# Side-chain replacements in an antibody Fv directed at a HigB family toxin

The site on this toxin posed a problem of mixed chemistry. Hydrophobic side chains lay among acidic and basic ones, spread over strands, helices and a C-terminal loop, so a binder had to cover nonpolar surface while accommodating both kinds of charge. The target was a HigB family toxin of a type II toxin-antitoxin system from the FCB group, possibly a single domain of the protein.

Target sequence: MRVISRKPLNEFARLYPDSQPGLSAWWKIMKAKSYERPSALKRDFPSASFIGGETTVFNIGGNKYRLVANIVYTMRTVFVEGVYTHIEYDRLTRAGLLGS

Starting Fv: VH: EVQLVESGGGLVQPGGSLRLSCAASGFTFGILIFHWVRQAPGKGLEWVASIIRYFGITSYADSVKGRFTISADTSKNTAYLQMNSLRAEDTAVYYCARTRRGFGSGPGGINILLYYWGQGTLVTVSS VL: DIQMTQSPSSLSASVGDRVTITCRASQSIDDELAWYQQKPGKAPKLLIYSASYLYSGVPSRFSGSRSGTDFTLTISSLQPEDFATYYCQQSDNDRATFGQGTKVEIK

Modelled complex:
């Protein structure tokens, strides 16, 4: 997949260094694979959540962190919307600020 | 449709103050991220300030730091630029801009992608 | 701050010509580059984001590419409506820098 971009992953890892191994692993898999549809993605990321539209949520570092992405399968492109702690993700979800 | 409308521009003397507003309308999802970009007459674009309101993160160009303050009111979907200690070189058209959604922005920083633009408001600083 | 060196500062071309505008970053910025078009008296419009991603509704004659720290905007066949000033823009550490602009004039 084309991943746009690694910058938010690196910035989040600076604030939360224990997220770096999980974010790096996620990055490597996404760069190496080309997914045609959500079911293909789910095989490599069984805990991924599809929350409407093209929004997909990945668990990073067990359940500590969430990577939120918009995935356009026809373009083989993953847009990183943001990386959040579990607590911030829950707050943003309750506030209706995630997805579209 | 998303629309951005700037207001509050005008003529002001050096050392004076002015407050710009950017009212956003239309259906928008995501974290509120506002930007101000200015353009002096006949010159290029200069980024001025950005805010990600939910995380309380602000950023400023060195040319305005300490003089300008960006803020946002989520209940009104509106951003503000408070401009103090104005100088002749602050004379410009001021554009409000927004990112479509979080788009790489979060607690680690602001992604400055100027997806939506207003039509601008003119600020003239002159004696 | 990262400097964006944009060239040329102006050019004249005929309708149908291939036009190339370049931006060079003073250091690595990955794909974190956008291109904007601005017509006289108008607000800028986003053309390309993430170096090569065409914004919705932008004609397919526009394209972007990257080679290291060199970024290129290409118009494959210049049209009369493409008379404008073009800006590249990067974002780093919550800050943004524009190139100085390229004015495209039709012969």

Nothing was measured: the structures were predicted, and each effect on binding was inferred from a model's assessment of the interface. Heavy- and light-chain residues carry the prefixes H: and L:, target residues carry none, and numbering is sequential along each chain. Each variant was built from and compared with the parent, the best design up to that point.

## CDR-H3 and CDR-L3

Replacing H:glycine 109 with leucine and L:serine 91 with alanine made binding far less likely, by the model. H:Gly109 had grazed Glu11, and L:Ser91 had formed a backbone hydrogen bond with Lys7. The variant could not be placed with confidence. Leucine may have crowded the helix bearing these target residues, but the two replacements were not separated.

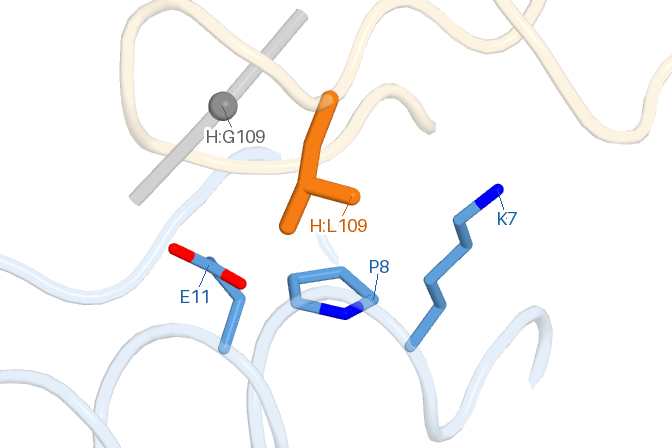
H:Glycine 109 to leucine near Lys7, Pro8 and Glu11, with the old side chain gray, the new one orange and target residues blue. These views use one predicted model apiece and draw its polar contacts as dashes; the text follows the consensus of the predictions, so the two can differ.

H:Serine 105 to valine scored below the parent. The serine had lain lightly against Glu81, Gly82 and Tyr84, and no reliable binding geometry emerged with valine. A branched side chain perhaps fitted poorly so close to the target strand.

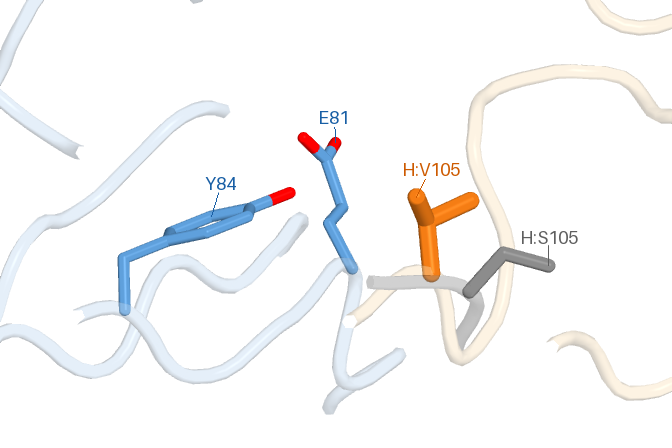
H:Serine 105 to valine beside Glu81 and Tyr84.

H:Arginine 101 to serine with H:glycine 102 to valine was predicted to be strongly deleterious. The arginine had packed against Glu81 and formed a salt bridge with it, while the glycine had only brushed that residue. The variant's position was uncertain, which could have reflected the lost charge, a stiffer loop or both.

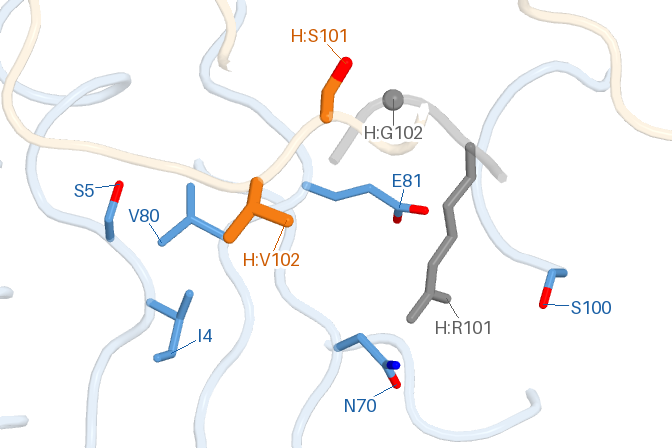
H:Arginine 101 to serine and H:glycine 102 to valine, overlaid on the parent's pose near Asn70, Val80 and Glu81.

## CDR-L2, CDR-H1 and CDR-H2

With H:glycine 30 to leucine and L:tyrosine 53 to isoleucine, the model judged binding less likely. H:Gly30 had been at the fringe of Leu97, whereas the L:Tyr53 ring had rested on Arg2, Met75 and Phe79. The variant had no well-defined placement. Loss of the broad aromatic contact was a plausible cause, although the added leucine could have contributed.

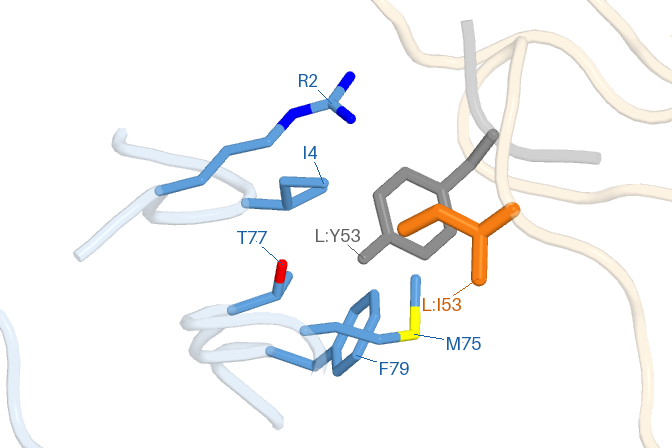
L:Tyrosine 53 to isoleucine among Arg2, Ile4, Met75, Thr77 and Phe79.

H:Phenylalanine 29 to tyrosine with L:serine 50 to threonine was predicted to be neutral. Both new residues kept their predecessors' partners, Ser100 and Ile4 respectively. The hydrogen bond from L:Ser52 to Arg2 and the contact of L:Tyr53 with Met75 disappeared without evident net cost.

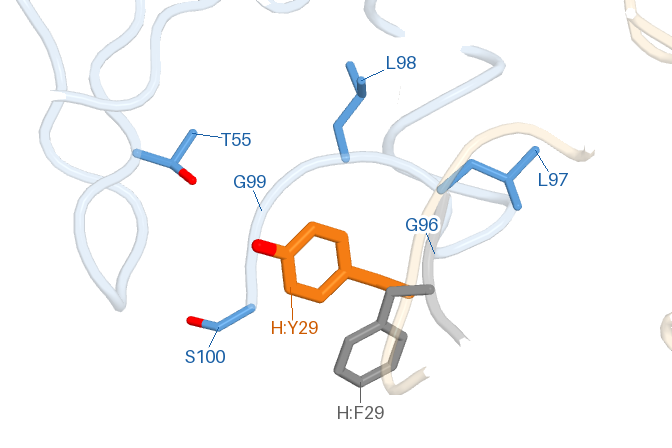
H:Phenylalanine 29 to tyrosine beside the target segment from Gly96 to Ser100.

H:Phenylalanine 29 to histidine scored about level with the parent. Histidine gave up the packing on Ser100 and only skimmed Gly96 and Gly99, suggesting that this contact with the target's tail contributed little.

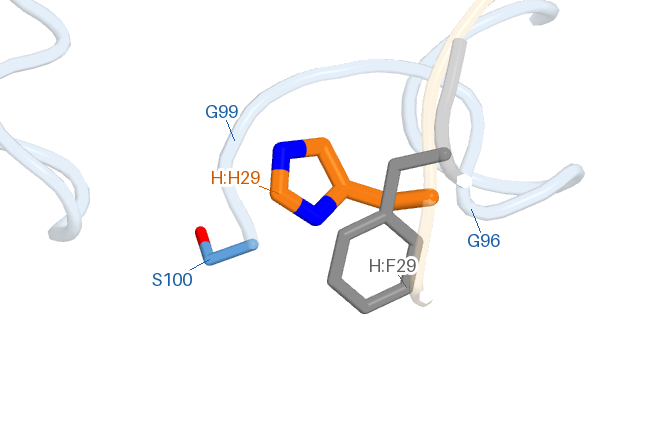
H:Phenylalanine 29 to histidine near Gly96, Gly99 and Ser100.

H:Phenylalanine 55 to leucine, in contrast, scored far below the parent. The phenylalanine had packed against Tyr84, and the leucine variant could not be docked convincingly. Because leucine is also hydrophobic, the size or flat shape of the ring appeared to matter.

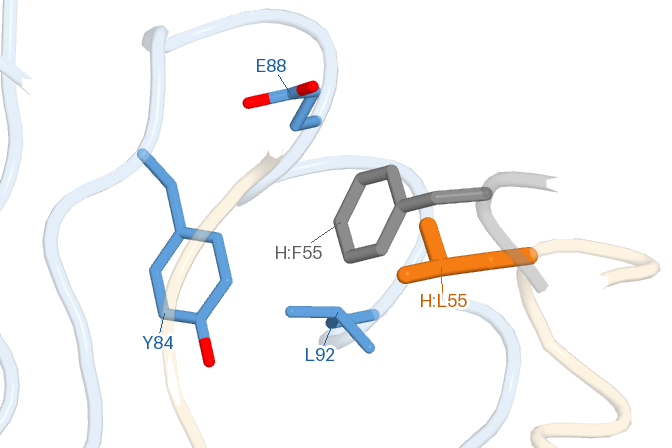
H:Phenylalanine 55 to leucine near Tyr84, Glu88 and Leu92.

H:Tyrosine 54 to phenylalanine was predicted to be beneficial, and this variant became the parent. The ring kept its contacts with Leu92 and Leu97 and added Arg91. Removing the hydroxyl probably suited a patch formed by two leucines and possibly the aliphatic stem of the arginine. Elsewhere, H:Pro107 gained packing on Glu88, and the salt bridge between H:Arg101 and Glu81 was lost.

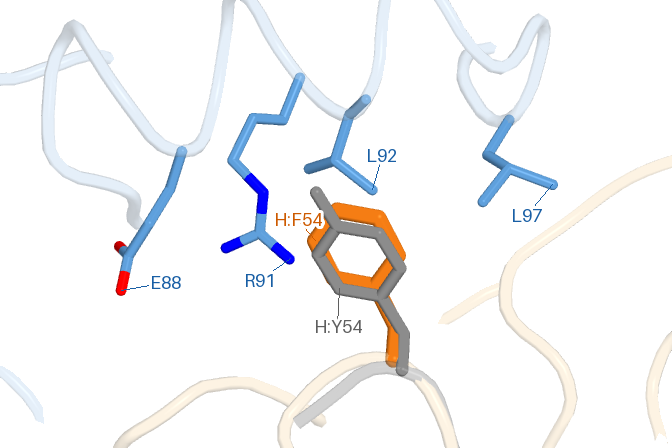
H:Tyrosine 54 to phenylalanine among Glu88, Arg91, Leu92 and Leu97.

## The heavy-chain loops and neighboring CDR-L2

Combining H:serine 105 to proline with H:glycine 108 to threonine left the Fv much less likely to bind, by the model. H:Ser105 had lightly touched Glu81, Gly82 and Tyr84, and H:Gly108 had done the same at Glu11, Arg14 and Leu15. No dependable complex was obtained. Both replacements restrict the backbone, so either could have distorted CDR-H3.

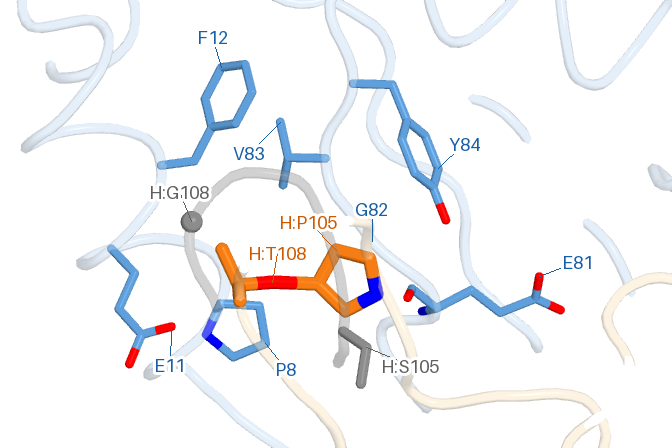
H:Serine 105 to proline and H:glycine 108 to threonine near Glu11, Phe12, Glu81 and Tyr84.

H:Phenylalanine 54 to methionine scored below the parent. Methionine retained Arg91 and Leu92 but no longer packed on Leu97, which both aromatic residues had reached. A ring apparently spanned this patch better than a flexible chain. The salt bridge from H:Arg101 to Glu81 returned without rescuing the variant.

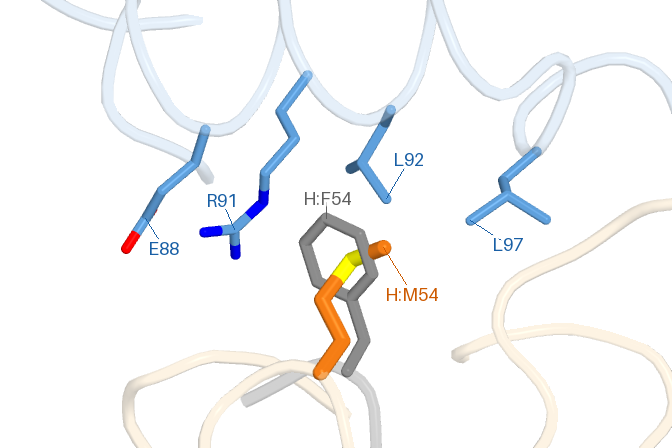
H:Phenylalanine 54 to methionine among Glu88, Arg91, Leu92 and Leu97.

H:Phenylalanine 29 to methionine left the predicted likelihood of binding essentially unchanged. Packing on Ser100 gave way to glancing contacts with Gly96, Leu97 and Gly99, while H:Arg101 gained a hydrogen bond to Thr55 and the salt bridge to Glu81. Position 29 again seemed permissive.

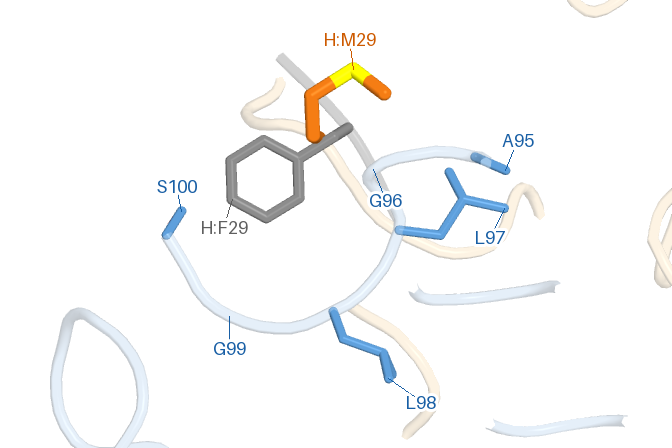
H:Phenylalanine 29 to methionine near Gly96, Leu97, Gly99 and Ser100.

H:Arginine 101 to glutamate with L:serine 50 to threonine was strongly deleterious in the prediction. In this parent the arginine had packed on Asn70 and the serine on Ile4; the variant's placement was unreliable. Since the threonine had been tolerated in an earlier pairing, suspicion fell on the glutamate, which could have been repelled by Glu81.

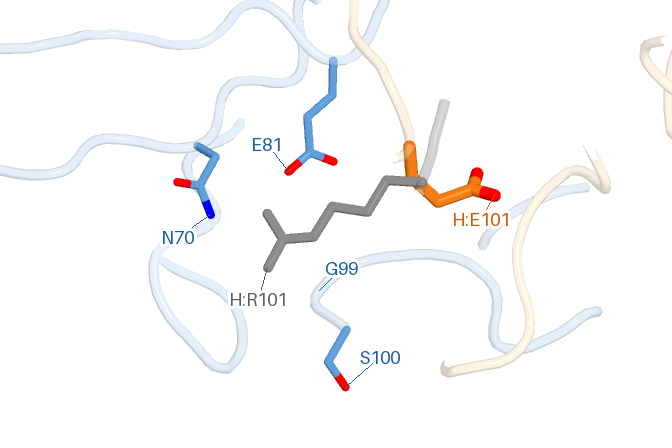
H:Arginine 101 to glutamate near Asn70, Glu81, Gly99 and Ser100.

H:Glycine 109 to aspartate scored far below the parent. The glycine's slight contact with Glu11 gave way to a complex the model could not settle on. Charge repulsion was possible, but neutral leucine had also appeared here in a poorly scoring variant. Limited space or a need for glycine's backbone flexibility would account for both.

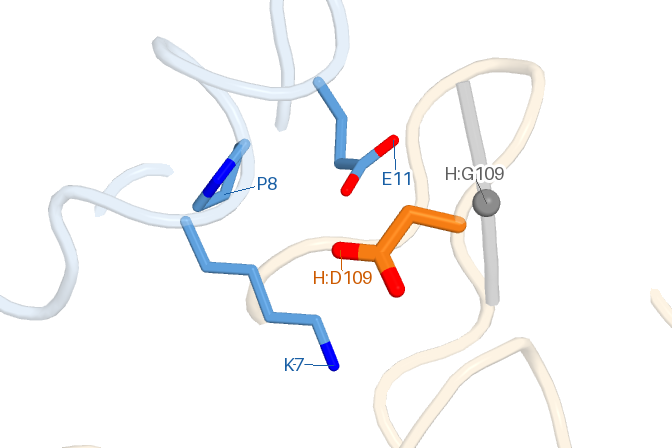
H:Glycine 109 to aspartate near Lys7, Pro8 and Glu11.

## The light-chain loops and the flanking heavy-chain contacts

L:Tyrosine 53 to arginine made binding far less likely, according to the model. The tyrosine had hydrogen-bonded to Arg2 and Thr77 and packed against both, as well as Ile4 and Met75. With arginine, no trustworthy arrangement was found. A positive charge beside Arg2 was probably unfavorable, and the earlier isoleucine variant also suggested a preference for the ring.

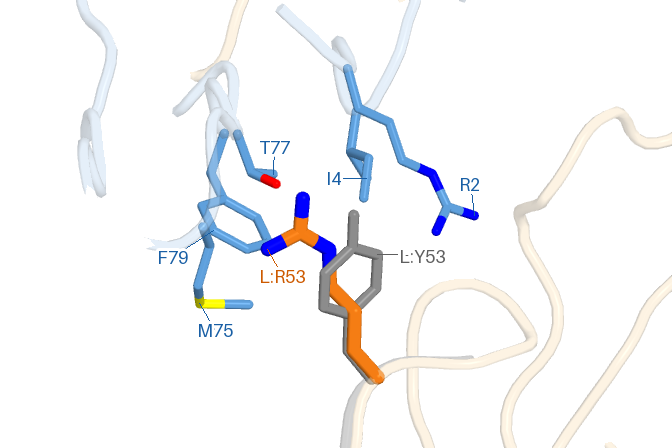
L:Tyrosine 53 to arginine, superimposed on the parent's pose near Arg2, Ile4, Met75, Thr77 and Phe79.

H:Phenylalanine 29 to asparagine with L:aspartate 92 to tyrosine scored above the parent, and both replacements were carried forward. Asparagine lost the packing on Ser100 and merely grazed Gly96, while position 92 stayed in marginal contact with Lys7. H:Arg101 regained its salt bridge to Glu81, and H:Ile31 lost its packing on Tyr84. These contacts did not explain the gain, and neither replacement was tested alone.

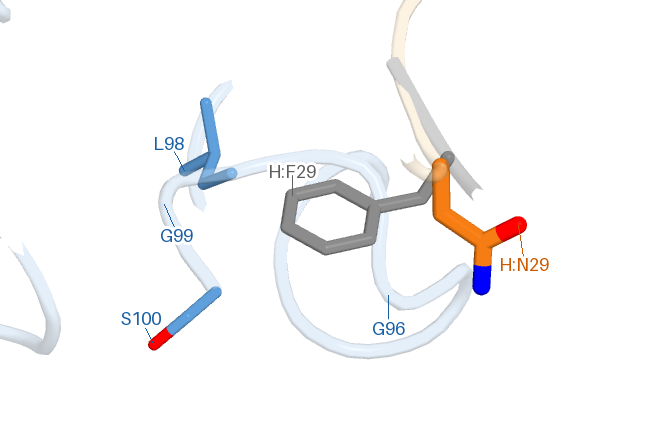
H:Phenylalanine 29 to asparagine near Gly96, Leu98, Gly99 and Ser100.

L:Serine 52 to aspartate was predicted to be beneficial and was retained in the parent. The serine had by then no stable target contact, whereas aspartate formed a salt bridge with Arg2. L:Ser50 also gained a backbone hydrogen bond to Arg2 and packing on Ile4, and L:Tyr53 gained packing on Met75. The charge pair plausibly seated CDR-L2 more closely against the target's N-terminal strand.

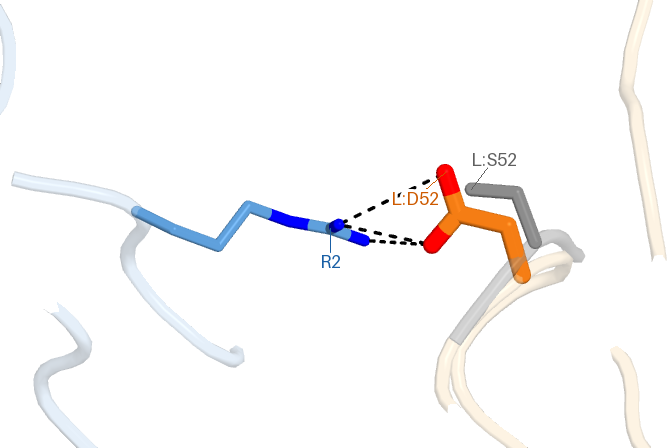
L:Serine 52 to aspartate beside Arg2.

H:Proline 107 to phenylalanine with L:asparagine 93 to valine scored far below the parent. Proline had nestled against Phe12, Tyr84 and Glu88, of which phenylalanine kept only Glu88. Position 93 barely reached Lys7 with either side chain. H:Arg100 gained packing on Phe79, but the backbone hydrogen bond from H:Gly104 to Val80 was lost, as was packing of L:Glu32 on Lys7 and L:Tyr53 on Phe79. The bulky ring may have displaced CDR-H3, though its effect was not isolated.

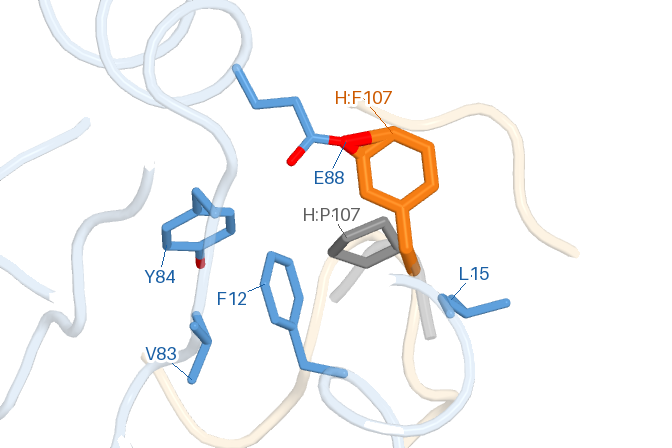
H:Proline 107 to phenylalanine among Phe12, Leu15, Val83, Tyr84 and Glu88.

## The resulting interface

The best design combined H:tyrosine 54 to phenylalanine, H:phenylalanine 29 to asparagine, L:aspartate 92 to tyrosine and L:serine 52 to aspartate. It scored far above the starting Fv, and its interface was predicted with moderate confidence.

Final Fv: VH: EVQLVESGGGLVQPGGSLRLSCAASGFTNGILIFHWVRQAPGKGLEWVASIIRFFGITSYADSVKGRFTISADTSKNTAYLQMNSLRAEDTAVYYCARTRRGFGSGPGGINILLYYWGQGTLVTVSS VL: DIQMTQSPSSLSASVGDRVTITCRASQSIDDELAWYQQKPGKAPKLLIYSADYLYSGVPSRFSGSRSGTDFTLTISSLQPEDFATYYCQQSYNDRATFGQGTKVEIK

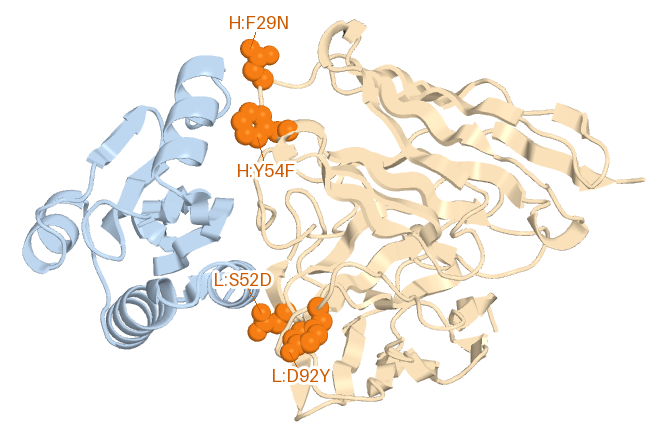
The final complex, with the target pale blue, the binder pale orange and side chains that differ from the start as orange spheres.

The predictions favored aromatic rings on the target's hydrophobic patches: H:Phe54 on Arg91, Leu92 and Leu97, H:Phe55 on Tyr84 and Glu88, and L:Tyr53 on Ile4, Met75 and Phe79. H:Phe103 and L:Tyr49 also covered Phe79, but were never varied. Opposite Arg2, the model preferred an acidic residue at L:52. H:29 tolerated diverse side chains.

In CDR-H3, the predictions favored keeping small residues. H:Gly104 paired its backbone with Val80 and Glu81, H:Pro107 fitted against Phe12, Tyr84 and Glu88, and serine at H:105 and glycine at H:109 outscored the alternatives tried. Arginine appeared the safer choice at H:101, although its salt bridge did not track the outcomes. The changes to avoid, by the model, were added bulk or rigidity in this loop, loss of the rings at H:54, H:55 and L:53, and like charges beside Arg2, Glu11 or Glu81.